# Mutating a nanobody against a rubrerythrin family protein

The target is a rubrerythrin family protein from Bacillota.

Target sequence: MLSGGVKMFTDFNKFIMDLQTAINGESEAIEFYNKLLEIAPCEEARDFIRHIRDDEMKHYRMFTQLYISLCGRPPVVMEPQVRVTEFCRDVKKAVKDELEAAELYRSMLLSTTNMRIRDIMFETMTDEMEHATRLTFIYSMSDCHEPECETGTN

Starting nanobody, numbered sequentially along the chain: EVQLVESGGGLVQPGGSLRLSCAASGVTFSDHDVGWFRQAPGKGREFVATHMREGGEGRTNYADSVKGRFTISRDNAGNSVYLQMNSLRAEDTAVYYCLFWRMDDERPYLYLFYWGQGTQVTVSS

This is the structural model for those sequences.
Amino acid sequence: MLSGGVKMFTDFNKFIMDLQTAINGESEAIEFYNKLLEIAPCEEARDFIRHIRDDEMKHYRMFTQLYISLCGRPPVVMEPQVRVTEFCRDVKKAVKDELEAAELYRSMLLSTTNMRIRDIMFETMTDEMEHATRLTFIYSMSDCHEPECETGTN
Amino acid sequence: EVQLVESGGGLVQPGGSLRLSCAASGVTFSDHDVGWFRQAPGKGREFVATHMREGGEGRTNYADSVKGRFTISRDNAGNSVYLQMNSLRAEDTAVYYCLFWRMDDERPYLYLFYWGQGTQVTVSS
Repeated sequence: MLSGGVKMFTDFNKFIMDLQTAINGESEAIEFYNKLLEIAPCEEARDFIRHIRDDEMKHYRMFTQLYISLCGRPPVVMEPQVRVTEFCRDVKKAVKDELEAAELYRSMLLSTTNMRIRDIMFETMTDEMEHATRLTFIYSMSDCHEPECETGTN
Repeated sequence: EVQLVESGGGLVQPGGSLRLSCAASGVTFSDHDVGWFRQAPGKGREFVATHMREGGEGRTNYADSVKGRFTISRDNAGNSVYLQMNSLRAEDTAVYYCLFWRMDDERPYLYLFYWGQGTQVTVSS
């Protein structure tokens, strides 16, 4: 629901679509990290992954609350289809996914003048950047050694 | 079985006050985020206020049209959420609904949503 005569969004419909994308991504991330915990190699890695998973649950709650407040109804969320089978590869994938989420959340922050929504997007964007750092650290400490770039390492 | 029952609606003059209650049964109330929504005749459901179960001072949020007049609060021991409505105006006339939601225990990537039946608030001279 929009305030009459006050433009709070560059494009409200796009913001709602992006918010739905964010909610779906957070639900997938929760399932992903729950499964990643099952194959983590040590307690320090598990501690970092739990922290990330707990943040994703926080994000999911914040975005769902925001969606309900903007749309007057709960979002529809489909069951995630997530496979986690190999720790090093899946952590590397997670780094990339966290960076892409941070980029999405930044674009959503920049698309609104509502200060509370901007605070939400800032908190979640910076959390995703922190997560990418935590995952990179886990990768380096877990003996995950692959050729860095396939085009120049042979 | 989860049940949410709103109460406290009624007829009130402009400038008056009402306190709405939403009592929950069949759930551990402290595990839920809660909110109030309203629907005037012929209009869509409109956000009024939310209260998240965690997160400090920034965990309440209000629609611009009610800020400074309405206050959401919760009583976890009494399994209830409240909406104190002051300085009521004719445009506040609506059916008010509470909404509870939380992550599913077995599938934490899903939310369970529960709506109350609604209580009528009428503000007229």

Every structure and binding effect described here is a computational prediction, not a measurement.

1. The sequence containing V34->M/M52->R/D105->A is predicted to bind more loosely than the starting nanobody, which remains the parent (the best design so far). M52 in CDR2 lies against target R61 and Q65, while binder V34 and D105 make no lasting contact. An arginine beside target R61 could be repelled, but the variant cannot be placed reliably, and any of the mutations may be responsible.

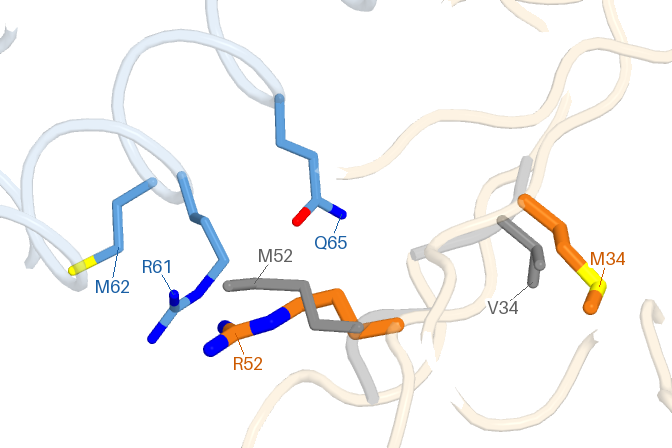
M52->R and V34->M with target R61, M62 and Q65, showing old side chains in gray, new ones in orange and target residues in blue. Dashes in these pictures mark polar contacts in a single prediction; the text follows the consensus of the predictions, so the two can differ.

2. The predicted effect of E54->G on affinity is beneficial. This CDR2 glutamate forms a salt bridge with target R61, and the glycine replacing it has no stable contact. Losing a salt bridge does not explain a gain, though it suggests this one is dispensable. The variant becomes the parent.

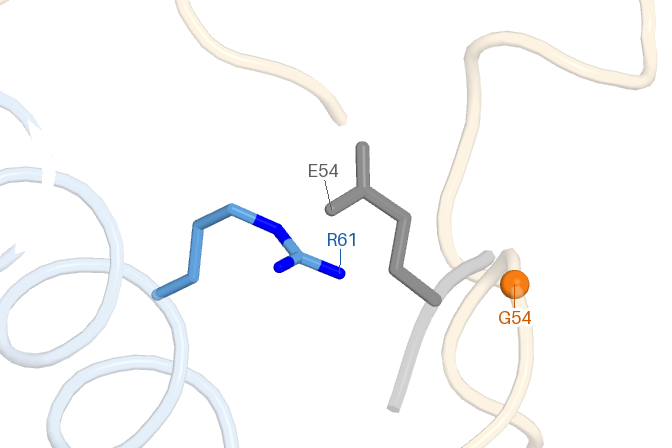
E54->G with target R61.

3. For G58->D/F113->H, the computed change in binding is a large decrease, so the parent stays. G58 in CDR2 only grazes target R116, whereas F113 in CDR3 rests on target T64, I68 and P74. A polar histidine may suit that largely hydrophobic patch poorly, but this round yields no dependable structure and does not separate the mutations.

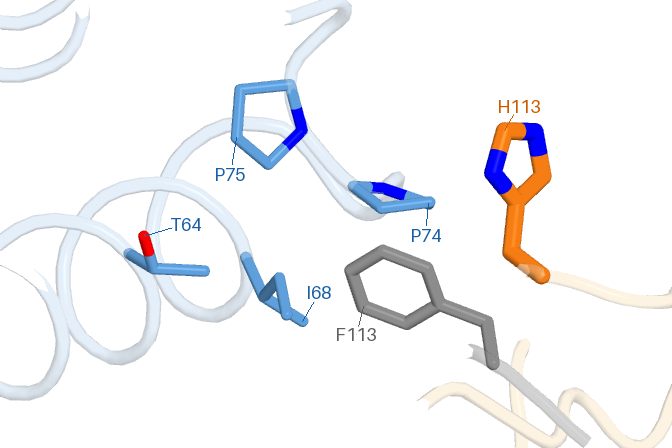
F113->H with target T64, I68, P74 and P75.

4. Under P108->S/Y109->R, predicted binding is far worse, and the pair is dropped. In the parent's CDR3, P108 touches target I30, while Y109 lies against target E31, E79 and P80, hydrogen-bonds to E79 and makes a backbone hydrogen bond to target Y60. The variant's position is uncertain; losing the rigid proline, the aromatic ring or both may unsettle the loop.

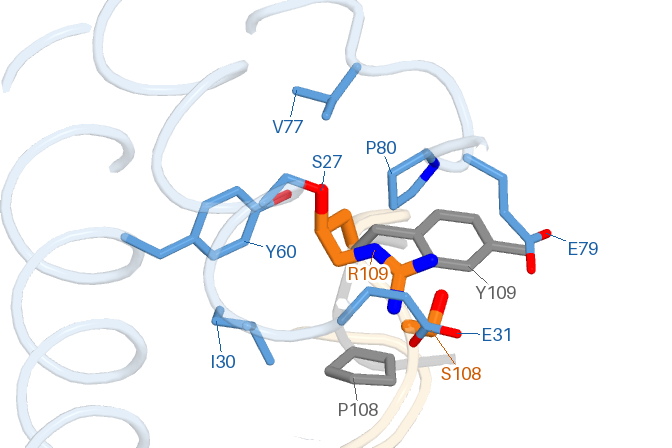
Y109->R and P108->S with target I30, E31, Y60, E79 and P80.

5. Next is Y109->L/F113->Y versus the parent: the variant is predicted to bind far more weakly and is set aside. Leucine removes the ring and hydroxyl near target E79 and P80, while tyrosine adds a hydroxyl to the ring that meets target I68 and P74. Either could hurt, and the modelled complex is too uncertain to say which.

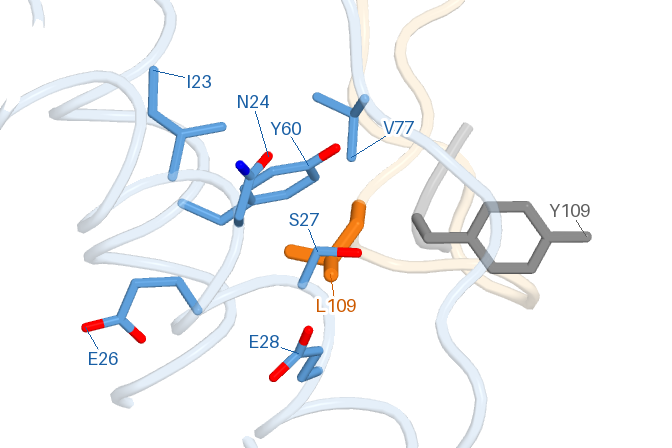
Y109->L, with the variant laid onto the parent's pose, near target S27, Y60 and V77.

6. Benchmarked against the parent, G54->E/Y111->L ranks higher for predicted binding and takes its place. The restored binder E54 does not regain its salt bridge. In CDR3, L111 keeps tyrosine's packing against target Y60 and T64, gives up the packing and hydrogen bond with target R61, and reaches target P75. Leucine may fit this patch better, but the interface changes elsewhere too. Binder R59 gains a salt bridge to target E123 and binder N61 a hydrogen bond to target R116, while binder Y109 loses its hydrogen bond to target E79.

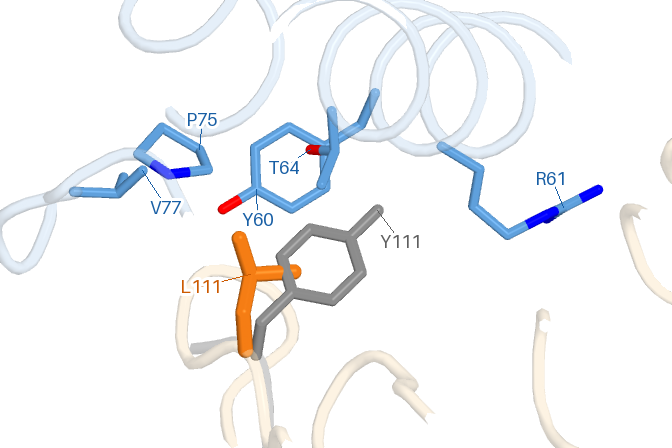
Y111->L with target Y60, R61, T64 and P75.

7. The sequence containing E57->R is predicted to bind much more loosely and is not kept. The CDR2 glutamate has no stable contact, whereas arginine meets target D119 and forms a salt bridge with target E123. Binder R59 meanwhile loses its own bridge to E123. The arginines may compete in this particular sequence, although that swap hardly explains so large a drop.

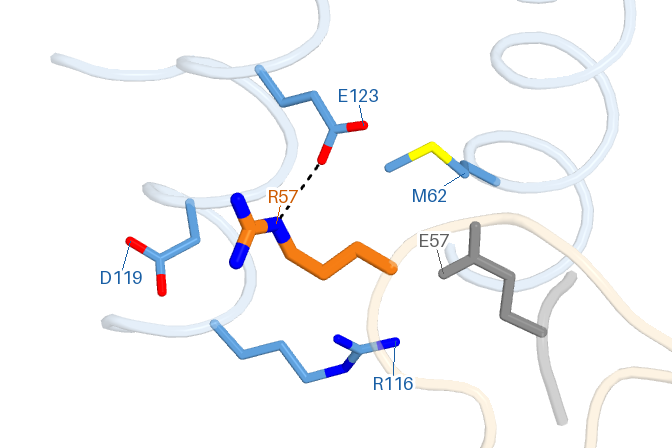
E57->R, with the parent laid onto the new pose, near target R116, D119 and E123.

8. The expected effect of M52->R/M103->R/L111->Y on affinity is strongly detrimental, so the parent stands. Binder M52 touches target R61 and M62, and M103 in CDR3 covers target M57, Y60 and R61. Arginines at both sites could crowd positive charge around R61, and the third mutation undoes the leucine from round 6. With no trustworthy pose, the blame cannot be divided.

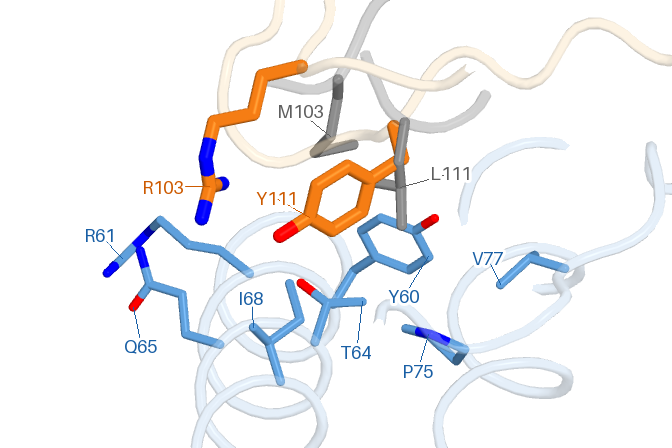
L111->Y and M103->R with target Y60, R61, T64 and P75.

9. For G55->Q/L111->A, the computed change in binding is a decrease, and neither mutation is retained. Q55 in CDR2 picks up a contact with target R61 that glycine lacks, but A111 loses leucine's hold on target Y60, T64 and P75, and the nanobody shifts. Alanine is probably too short to fill that space.

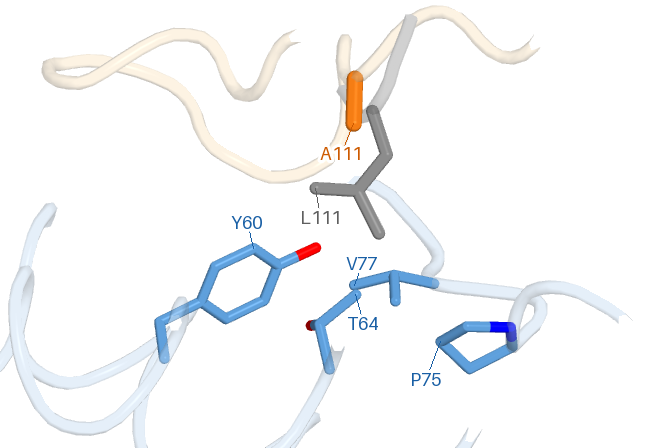
L111->A with target Y60, T64, P75 and V77.

10. Under E57->R/G58->D/L99->V, predicted binding is better, and all three pass into the parent. Binder R57 again pairs with target E123, but now binder R59 keeps its bridge too. Neighboring D58 has no lasting target contact, and V99 in CDR3 gives up leucine's faint touch on target I68. Binder R53 gains a backbone hydrogen bond to target R61, and binder E54 meets target K58. Since E57->R alone is harmful in round 7, context matters. Perhaps D58 offsets the arginines flanking it, though V99 may also contribute.

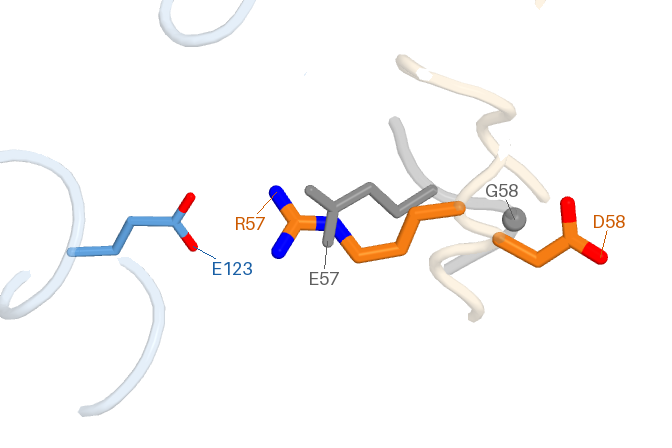
E57->R and G58->D with target E123.

11. Now R59->G/Y109->H versus the parent: the variant is modelled as a far weaker binder and is discarded. Glycine in CDR2 removes a like-charge encounter with target K58, but also the salt bridge to target E123 and the packing against target M62. Binder H109 preserves tyrosine's contacts with target Y60, M78, E79 and P80, and adds V77. That hints at the lost arginine as the cause, without clearing the histidine.

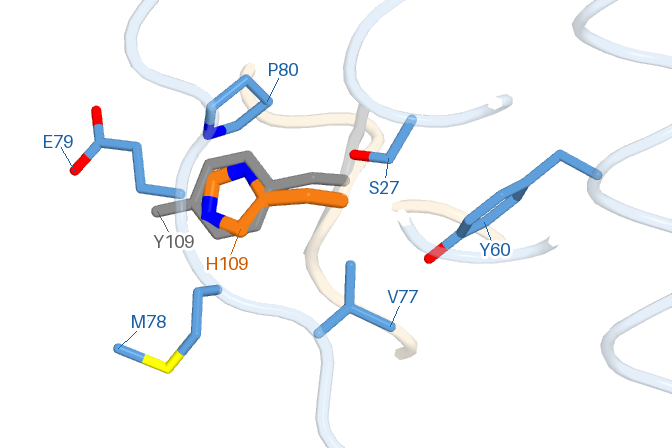
Y109->H with target Y60, V77, M78, E79 and P80.

12. Benchmarked against the parent, M103->E/F113->H ranks far lower for predicted binding and is dropped. Both CDR3 mutations make a hydrophobic side chain more polar, one facing target M57, Y60 and R61, the other target I68 and P74. No reliable complex emerges, so lost packing is only a likely explanation.

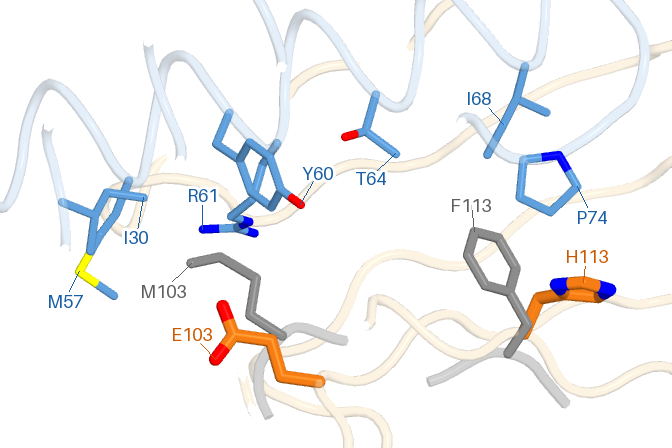
F113->H and M103->E, with the variant laid onto the parent's pose, near target M57, Y60, R61, I68 and P74.

13. The sequence containing R59->H/L111->V is predicted to bind much more loosely, leaving the parent in place. Histidine is mostly neutral and would poorly replace arginine's bridge to target E123, while valine has less reach than leucine toward target Y60, T64 and P75. Both ideas are tentative, because the variant's placement is unresolved.

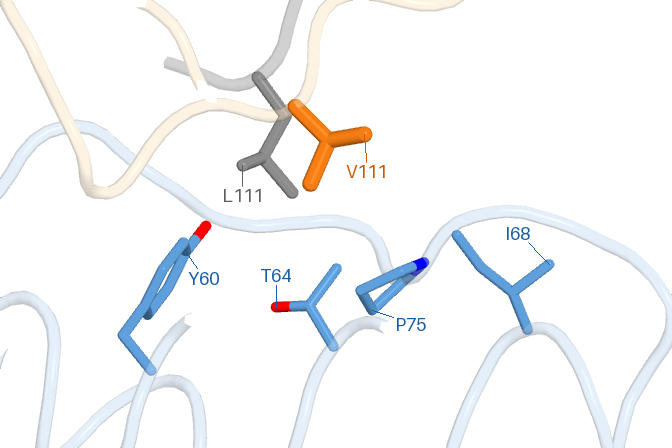
L111->V with target Y60, T64, I68 and P75.

14. The predicted effect of F113->H alone on affinity is strongly detrimental, and it is not kept. Phenylalanine spans target I68 and P74; histidine retains only P74, and the nanobody sits differently. This mutation could be enough to explain rounds 3 and 12, and it suggests that the patch prefers a nonpolar ring.

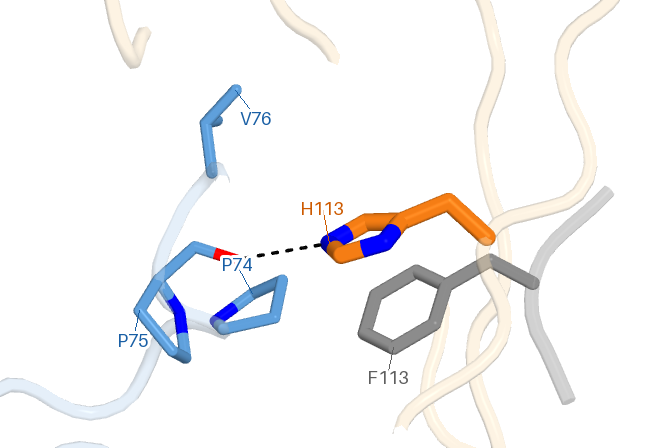
F113->H, with the parent laid onto the new pose, near target P74, P75 and V76.

15. For M103->E alone, the computed change in binding is a large decrease, so the parent holds. Glutamate might seem a natural partner for target R61, but methionine also lies against target M57 and Y60. Burying a charge there probably costs more than a salt bridge could return, though there is no dependable structure to check.

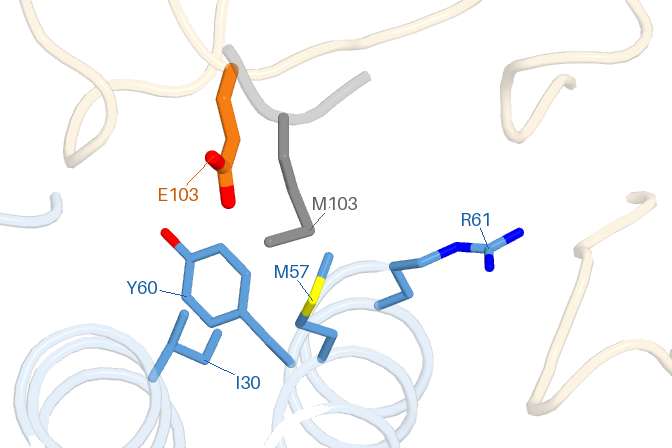
M103->E, with the variant laid onto the parent's pose, near target I30, M57, Y60 and R61.

16. Under L112->T, predicted binding is essentially unaffected, and the parent is retained. Neither side chain engages the target at this CDR3 position, which may explain the tolerance. Elsewhere, binder T60 gains a backbone hydrogen bond to target R116, and binder L111 loses touch with target P75.

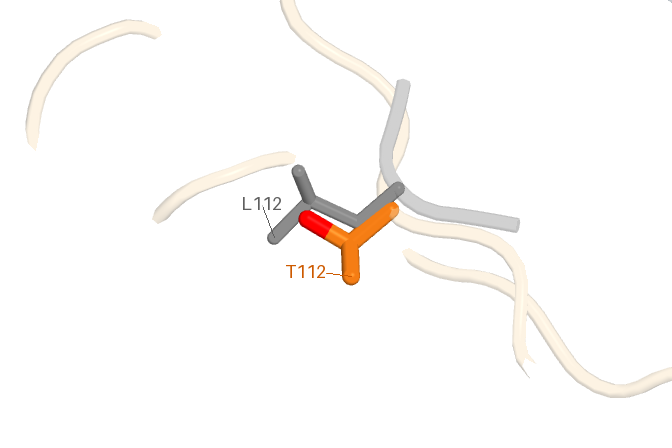
L112->T, with no target residue close enough to draw.

The best design comes from round 10 and differs from the start by E57->R/G58->D/L99->V/Y111->L, with position 54 back to glutamate. It is predicted to bind far better than the starting nanobody, with moderate confidence in the modelled interface.

Final sequence: EVQLVESGGGLVQPGGSLRLSCAASGVTFSDHDVGWFRQAPGKGREFVATHMREGGRDRTNYADSVKGRFTISRDNAGNSVYLQMNSLRAEDTAVYYCVFWRMDDERPYLLLFYWGQGTQVTVSS

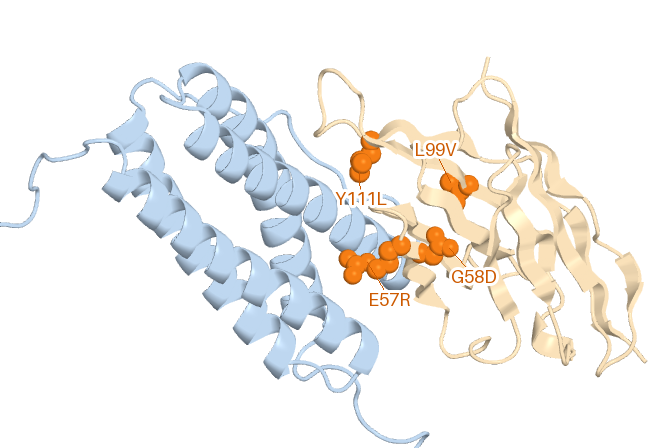
The whole final complex, with the target in pale blue, the binder in pale orange and side chains that differ from the start as orange spheres.

Against this target, the predictions favor a CDR3 rich in hydrophobic and aromatic side chains. They prefer methionine at 103 against target M57, Y60 and R61, leucine at 111 against target Y60, T64 and P75, and phenylalanine at 113 against target I68 and P74. Binder P108 and Y109 extend this surface to target I30 and M78 through P80. The evidence is cleanest for 103 and 113, each mutated alone. Binder W101, F37 and F47 add packing around target I68 and S69, and binder D33 pairs with target R61, though none of these is varied.

In CDR2, the predictions favor keeping M52 against target R61 and M62, and R59 paired with target E123. A second arginine at binder 57 is favored only in the company of D58 and V99. They argue against a charge at binder 103, a polar ring at 113 and, less certainly, arginine at 52 or a side chain smaller than leucine at 111.